# A nanobody at the surface of NusB

The target is the transcription antitermination protein NusB from Burkholderiales.

Target sequence: MSQKSARRRAREYALQGLYQWLLSQEESGVVNAHIRSTVGFEKADSGHFDLLLSGAINQAETLRELFGPFIDRPVTELSPVEHAILLFATYELVNCAEIPYKVVINEAVEVAKQFGGTDGFKYVNGVLDQVAAQVRPLEFRK

Starting nanobody, numbered sequentially along the chain: DVQLVESGGGLVQPGGSLRLSCAASESLLNMLIMAWYRQGPGEQRELVAVIVIGGTPQYADSVKGRFTISRDNAKNMVYLLMSNLRPEDTAVYYCNRLNGTPWGQGTQVTVSS

Modelled complex:
């Protein structure tokens, strides 16, 4: 049994925040406050949570354009869980160069396993692998 | 029809600096991933720097810490600031969308004493 890291918790909370945002269209500050009020949030890396949530919301259209060529249906037909995971993981690939792309993908897959449908993690993995090749071309070849 | 025009190259001594410019004929907001490539004599064109719109730049290992890519979307310009230049940086430099075509004429950078 492994202890869940503060950064993995931050990604899980970012998923929850983005899920709420996709369904409600509330402002990011309102979503942030709701998620931060969750019992247990103090165990998460709050800085990474803020980064992923606000970054994905503020850049959502650009992020959709980056992963869009690699999804098999219109963005509007993605499940909210898949959509939220693709948003925050693409943001992390583009903006968190210090995190190896394989770690970003693995963490996104683990979130998909926990919160998604039976085979959703395979879909997420396939899409993000293609996104990483596009946005991290100098790292991906290594 | 997008045109990308490179400029700013020249002859410079080792250790010197140059800033390359790339002027786009259309809005850079439609060009999500911009890159600088270089091609030395008898060599294949190689990717040296990449910038995703809104994202953090990436660099080939051979130029990390010495080169800086940036983009000014309002001016439709992409830049490559090159510092501590070495003879092995001698090449024609091209800008393009990542994996884009066609190529411009490029701008020659020559590092020689």
């Amino acid at each position: 049994m492994s202890q869940k890291s503060a950064r993995r918790r931050a990604r899980e909370y970012a998923l929850q925040g983005l899920y709420q945002w996709l369904l409600s269209q509330e402002e990011s500050g309102v979503v942030n406050a709701h998620i931060r009020s969750t019992v247990g949030f103090e165990k998460a890396d709050s800085g990474h949570f803020d980064l992923l949530l606000s970054g994905a919301i503020n850049q959502a259209e650009t992020l959709r354009e980056l992963f869009g060529p690699f999804i098999d249906r219109p963005v509007t037909e993605l499940s909210p869980v898949e959509h939220a995971i693709l948003l925050f993981a693409t943001y992390e690939l583009v903006n968190c160069a210090e995190i190896p792309y394989k770690v970003v993908i693995n963490e996104a897959v683990e979130v998909a396993k926990q919160f998604g449908g039976t085979d959703g993690f395979k879909y997420v993995n396939g899409v993000l692998d293609q996104v990483a090749a596009q946005v991290r071309p100098l790292e991906f070849r290594k | 029809d997008v045109q990308l025009v490179e400029s700013g190259g020249g002859l410079v001594q080792p250790g010197g600096s140059l800033r390359l410019s790339c002027a786009a004929s259309e809005s850079l907001l439609n060009m999500l991933i911009m890159a600088w490539y270089r091609q030395g004599p008898g060599e294949q064109r190689e990717l040296v720097a990449v910038i995703v719109i809104g994202g953090t730049p990436q660099y080939a290992d051979s130029v990390k810490g010495r080169f800086t890519i940036s983009r000014d979307n309002a001016k439709n310009m992409v830049y490559l600031l090159m510092s501590n230049l070495r003879p092995e940086d001698t090449a024609v430099y091209y800008c393009n969308r990542l994996n884009g075509t066609p190529w411009g004429q490029g701008t020659q950078v020559t590092v020689s004493s």

All structures and binding changes described here are computed predictions, not measurements.

## CDR3 and the far side of CDR2

Trial 1. Predicted effect on affinity, Y59L+L98Y: beneficial. In the binder's CDR3, L98 rests on target P137, and the larger tyrosine reaches target Q134 as well. Binder position 59, in CDR2, only grazes target L138 with either side chain. Elsewhere, binder I33 gains target V135, while binder T56 loses its hydrogen bonds to target V94 and N95, and binder Q58 leaves target R136. Neither swap can be credited alone, and the pair becomes the reference.

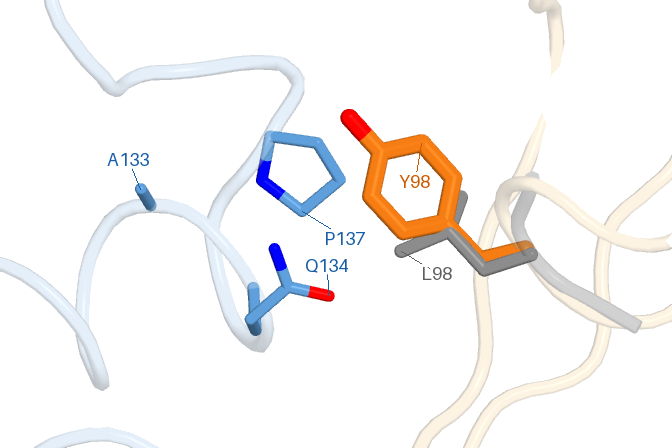
L98Y beside target A133, Q134 and P137, with the old side chain in gray, the new one in orange and target residues in blue. In every panel, a dashed line is a polar contact in that particular model; a bond that most other predictions lack is treated as absent in the text.

Trial 2. T56V+N99D vs. the reference: predicted to be about equivalent. Valine keeps threonine's branched shape without the hydroxyl, and both merely brush target V94, N95 and A97. In CDR3, aspartate lies as loosely against target Q134 as asparagine does. The reference stays.

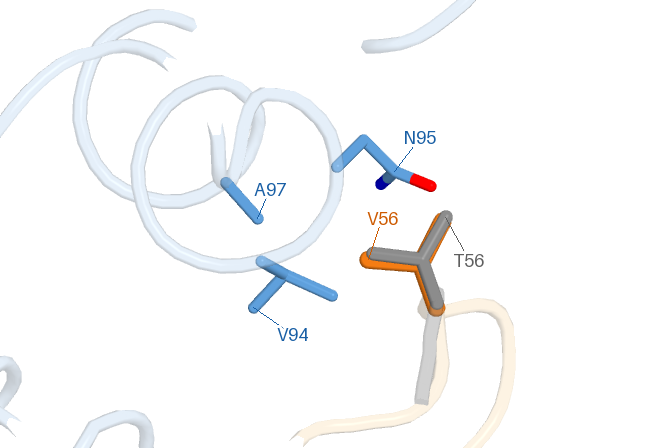
T56V beside target V94, N95 and A97.

## The CDR2 turn and its flanks

Trial 3. The G55V+N99T substitution greatly reduces predicted affinity for the target. Binder G55 sits in the CDR2 turn, skimming target V94 and N95, and binder N99 is marginal to the interface. The variant has no reliable docked structure and is dropped. Glycine can adopt backbone angles that valine resists, which is one possible cause.

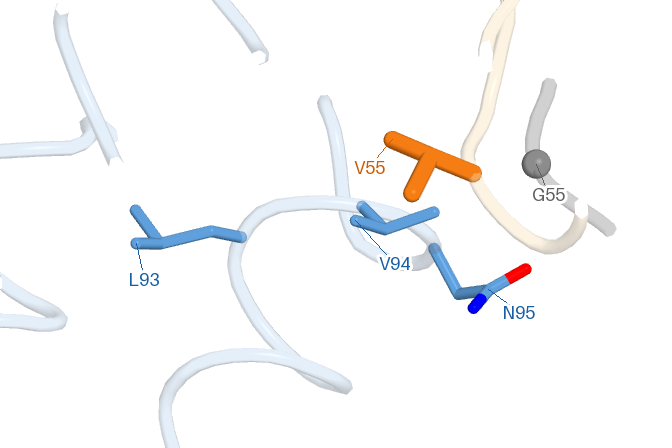
G55V laid onto the earlier design's pose, near target L93, V94 and N95.

Trial 4. Predicted effect on affinity, V50D+G55M: strongly detrimental. Binder V50 lies against the nonpolar target residues P137 and L138, where aspartate would bring a charge into greasy surroundings. Methionine adds a long side chain to the turn. Either could explain why no dependable complex emerges, and neither is kept.

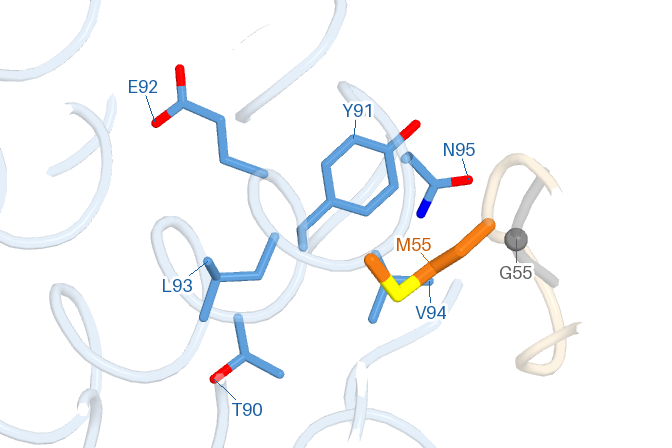
G55M laid onto the earlier design's pose, near target residues T90 through N95.

Trial 5. P57T+Q58E vs. the reference: predicted to be much weaker. Binder P57 makes no lasting target contact, but its ring may brace CDR2. Next door, binder Q58 hydrogen-bonds to the backbone of target V135, probably through an amide donor that glutamate lacks. The variant's placement is too uncertain to separate these possibilities, and it is set aside.

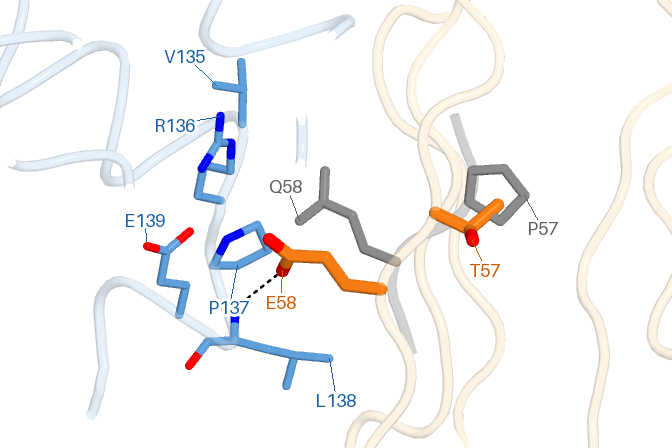
Q58E and P57T near target residues V135 through E139.

Trial 6. The G55P+Y98V substitution sharply lowers predicted affinity. Proline locks the backbone where glycine leaves it free, and valine offers less reach than tyrosine toward target Q134 and P137. No convincing binding mode remains, and the reference holds. Another loss involving binder G55 adds to the suspicion that the turn needs glycine.

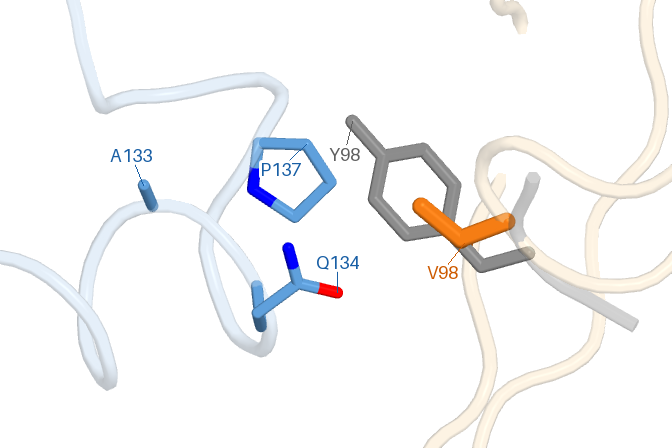
Y98V beside target A133, Q134 and P137.

## Around target Q134 and the V94 patch

Trial 7. Predicted effect on affinity, I53L+Y98W: detrimental. Binder I53 lightly touches target Q59, T62 and V94. Leucine settles onto T62, and the backbone of binder G54 gains a hydrogen bond to target Q59. However, tryptophan keeps only P137 of the tyrosine's partners, and binder I33 loses target V135. A bigger ring does not appear to buy more packing here, and the pair is discarded.

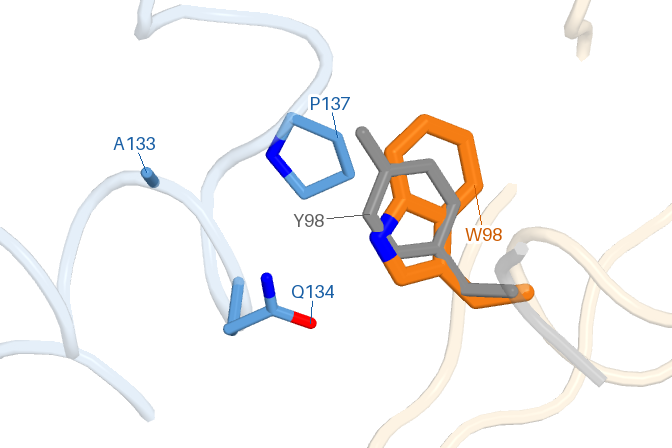
Y98W beside target A133, Q134 and P137.

Trial 8. P57E+N99D vs. the reference: expected to be far weaker. Neither binder position has a firm target contact in the reference, yet the variant cannot be placed with confidence and is dropped. Because N99D is tolerated in trial 2, suspicion falls on P57E. As in trial 5, removing the proline may loosen the loop.

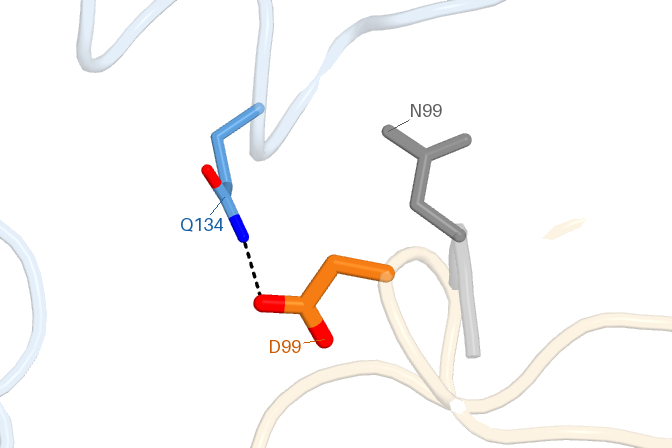
N99D beside target Q134.

Trial 9. The G55R+L59I substitution greatly reduces predicted affinity. Isoleucine is a modest change at a binder position that only grazes target L138, whereas arginine puts bulk and charge into the turn beside target V94 and N95. No trustworthy complex results. Earlier trials make G55R the likelier cause, and neither swap is retained.

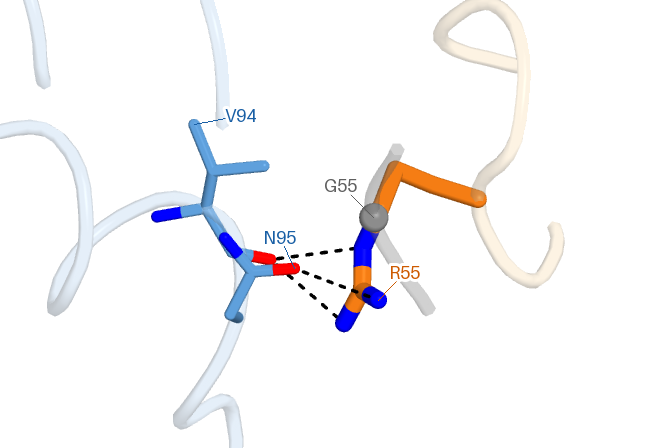
G55R beside target V94 and N95.

## CDR2 along target V135 to E139

Trial 10. Predicted effect on affinity, G54Q+Q58M: strongly detrimental. Binder G54, the turn's other glycine, lies lightly against target Q59, V94 and N95, and glutamine may crowd it. Methionine cannot reproduce the hydrogen bond from binder Q58 to the backbone of target V135. With no settled arrangement to inspect, both explanations remain open, and the reference stands.

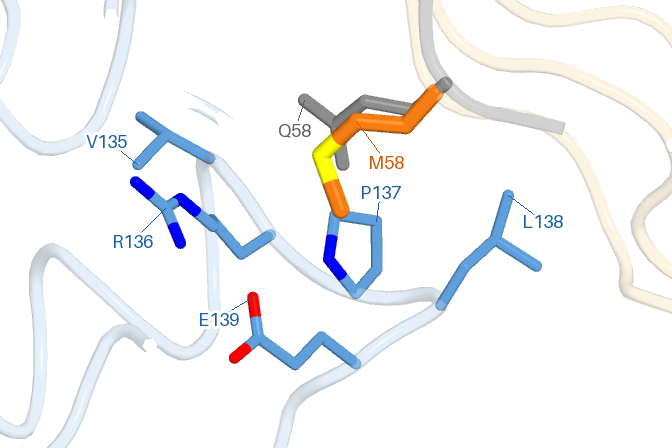
Q58M laid onto the earlier design's pose, near target residues V135 through E139.

Trial 11. V50F+Q58L vs. the reference: predicted to be much weaker. Phenylalanine is nonpolar but may be too large for the space valine fills against target P137 and L138. Leucine, like methionine, leaves binder position 58 without a polar group for the target backbone. The docking is again unreliable, and the pair is rejected.

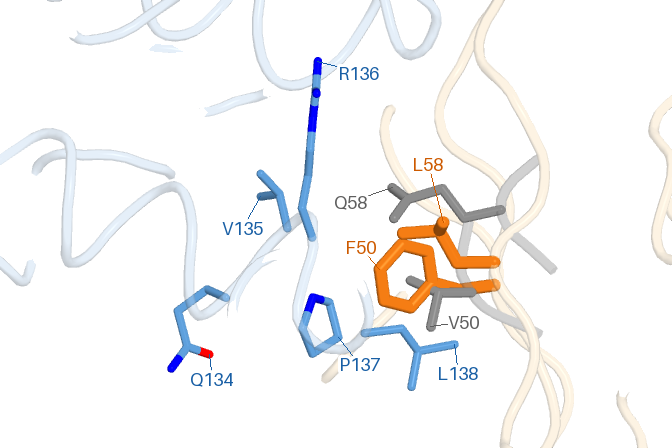
Q58L and V50F near target residues Q134 through L138.

Trial 12. The V50I+G55A substitution reduces predicted affinity for the target. These small additions preserve a bound structure, and the alanine packs against target V94. But isoleucine holds only target P137, giving up L138, and binder I33 slips off target V135. Even an extra methyl group at each site seems to disturb the fit, so the reference is unchanged.

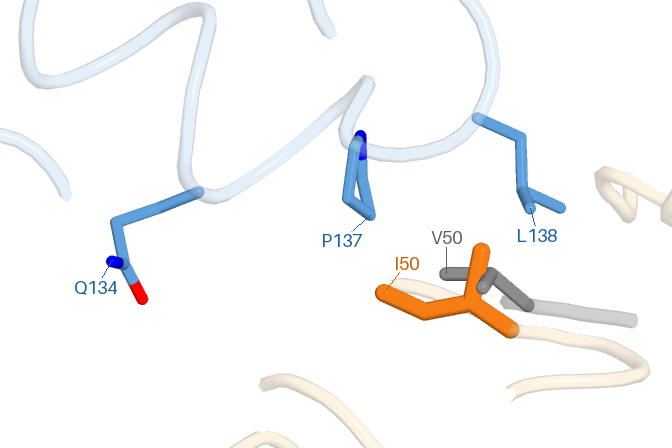
V50I beside target Q134, P137 and L138.

## Nonpolar contacts across the interface

Trial 13. Predicted effect on affinity, T56V+Y98L: beneficial. Binder V56 now packs against target N95, which threonine only brushes. The restored L98 keeps target P137 but not Q134. Binder G54 gains a backbone hydrogen bond to target Q59 and binder Q58 returns to target R136, while binder I33 leaves target L66. Since T56V brings no gain in trial 2, the benefit may depend on leucine or on the combination. Both swaps enter the reference.

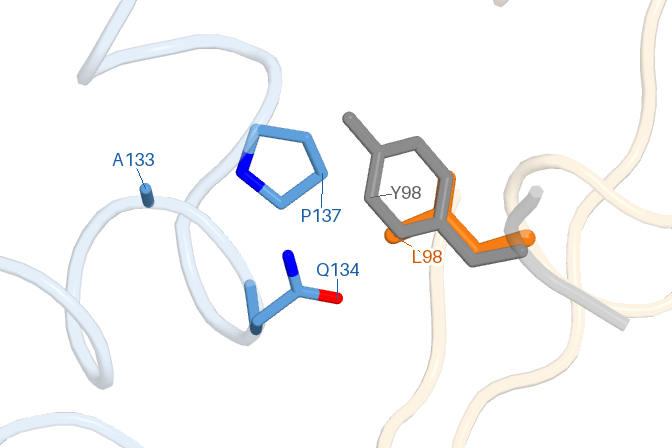
Y98L beside target A133, Q134 and P137.

Trial 14. V52I+I53M vs. the reference: predicted to be far weaker. Binder I52 meets the same target cluster as valine, namely L66, V94 and V135, and methionine at 53 only skims target T62. Binder I33 trades target V135 for L66, while binder V50 loses target L138 and binder Q58 loses target R136. Added bulk may shift the binder, though these changes hardly explain so large a drop. The pair is not kept.

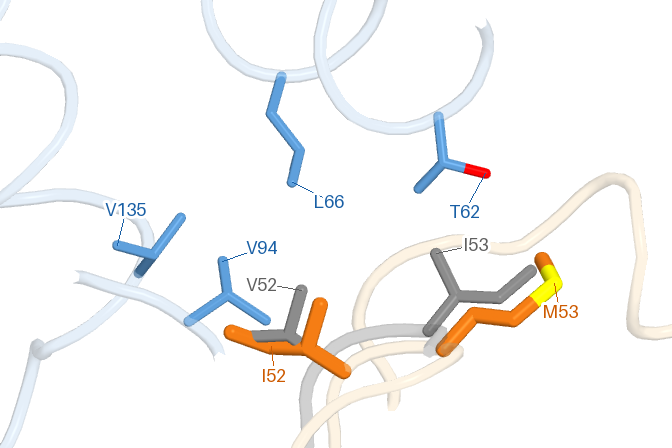
V52I and I53M near target T62, L66, V94 and V135.

Trial 15. The V50W+V56H substitution severely reduces predicted affinity. Rings replace compact binder valines, one against target P137 and L138 and the other against target N95. No credible complex forms, and the reference stays. The result fits a shortage of room at position 50, although histidine may contribute.

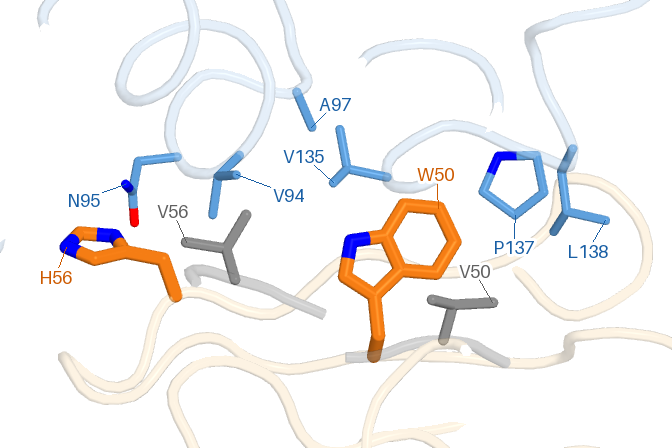
V56H and V50W near target V94, N95, A97, V135, P137 and L138.

## The target's C-terminal stretch

Trial 16. Predicted effect on affinity, Q58E+N99D: beneficial. Glutamate gives up the hydrogen bond to target V135 but accepts hydrogen bonds from the backbone of target L138 and E139, and packs on R136 and L138. This pairing may outweigh the nearby like charge of E139. Binder D99 forms a salt bridge with target R141, where asparagine has no steady partner.

Binder I33 moves from target V135 to L66, binder A60 gains target L138 as binder V50 loses it, and binder L98 reaches target Q134. Both swaps join the reference. Each appears earlier without a gain, so context seems to matter, and P57T now looks the likelier problem in trial 5.

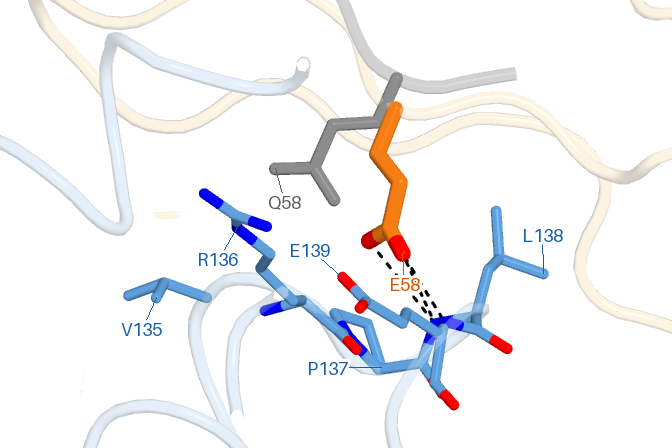
Q58E beside target residues V135 through E139.

Trial 17. L59N+L98Y vs. the reference: expected to be much weaker. Asparagine puts a polar group where binder L59 grazes target L138, and tyrosine replaces a leucine already touching target Q134 and P137. The variant has no dependable bound structure and is dropped. Tyrosine is accommodated in trial 1, so the cause may be L59N or a poorer fit for the ring beside the new D99.

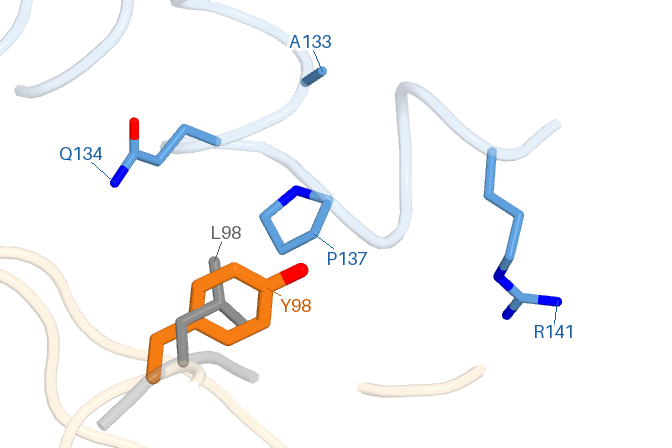
L98Y near target A133, Q134, P137 and R141.

## What NusB asks of a binder

The best design is that of trial 16, carrying T56V+Q58E+Y59L+N99D relative to the start. Its interface is confidently modelled, and it is predicted to bind far better than the starting nanobody.

Final sequence: DVQLVESGGGLVQPGGSLRLSCAASESLLNMLIMAWYRQGPGEQRELVAVIVIGGVPELADSVKGRFTISRDNAKNMVYLLMSNLRPEDTAVYYCNRLDGTPWGQGTQVTVSS

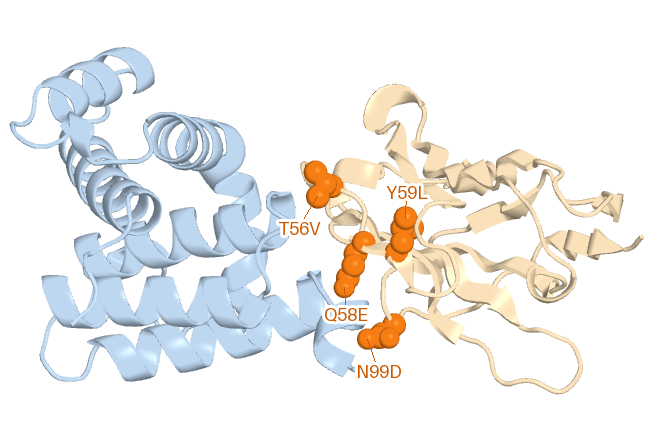
The whole final complex, with the target in pale blue, the binder in pale orange and the side chains that differ from the start as orange spheres.

The predictions favor a closely fitted aliphatic center. Binder L32 and I33 cover target E65, L66 and Q134, binder V52 meets target L66, V94 and V135, and binder L47, V50 and L98 gather around target P137. Valine is favored at binder positions 50 and 52, and also suits 56, where it packs on target N95 and shares a backbone hydrogen bond with target V94. Leucine serves at 59 and 98.

At the rim, the predictions favor acidic side chains with specific partners: binder E58 at the backbone of target L138 and E139, binder D99 at target R141, and binder D61 at target K142.

They also favor keeping G54, G55 and P57, which probably shape CDR2. Because swaps come in pairs, the cautions are inferences: avoid side chains in the glycine turn, loss of the proline, extra bulk at 50 or 52, charge at 50, and a nonpolar residue at 58.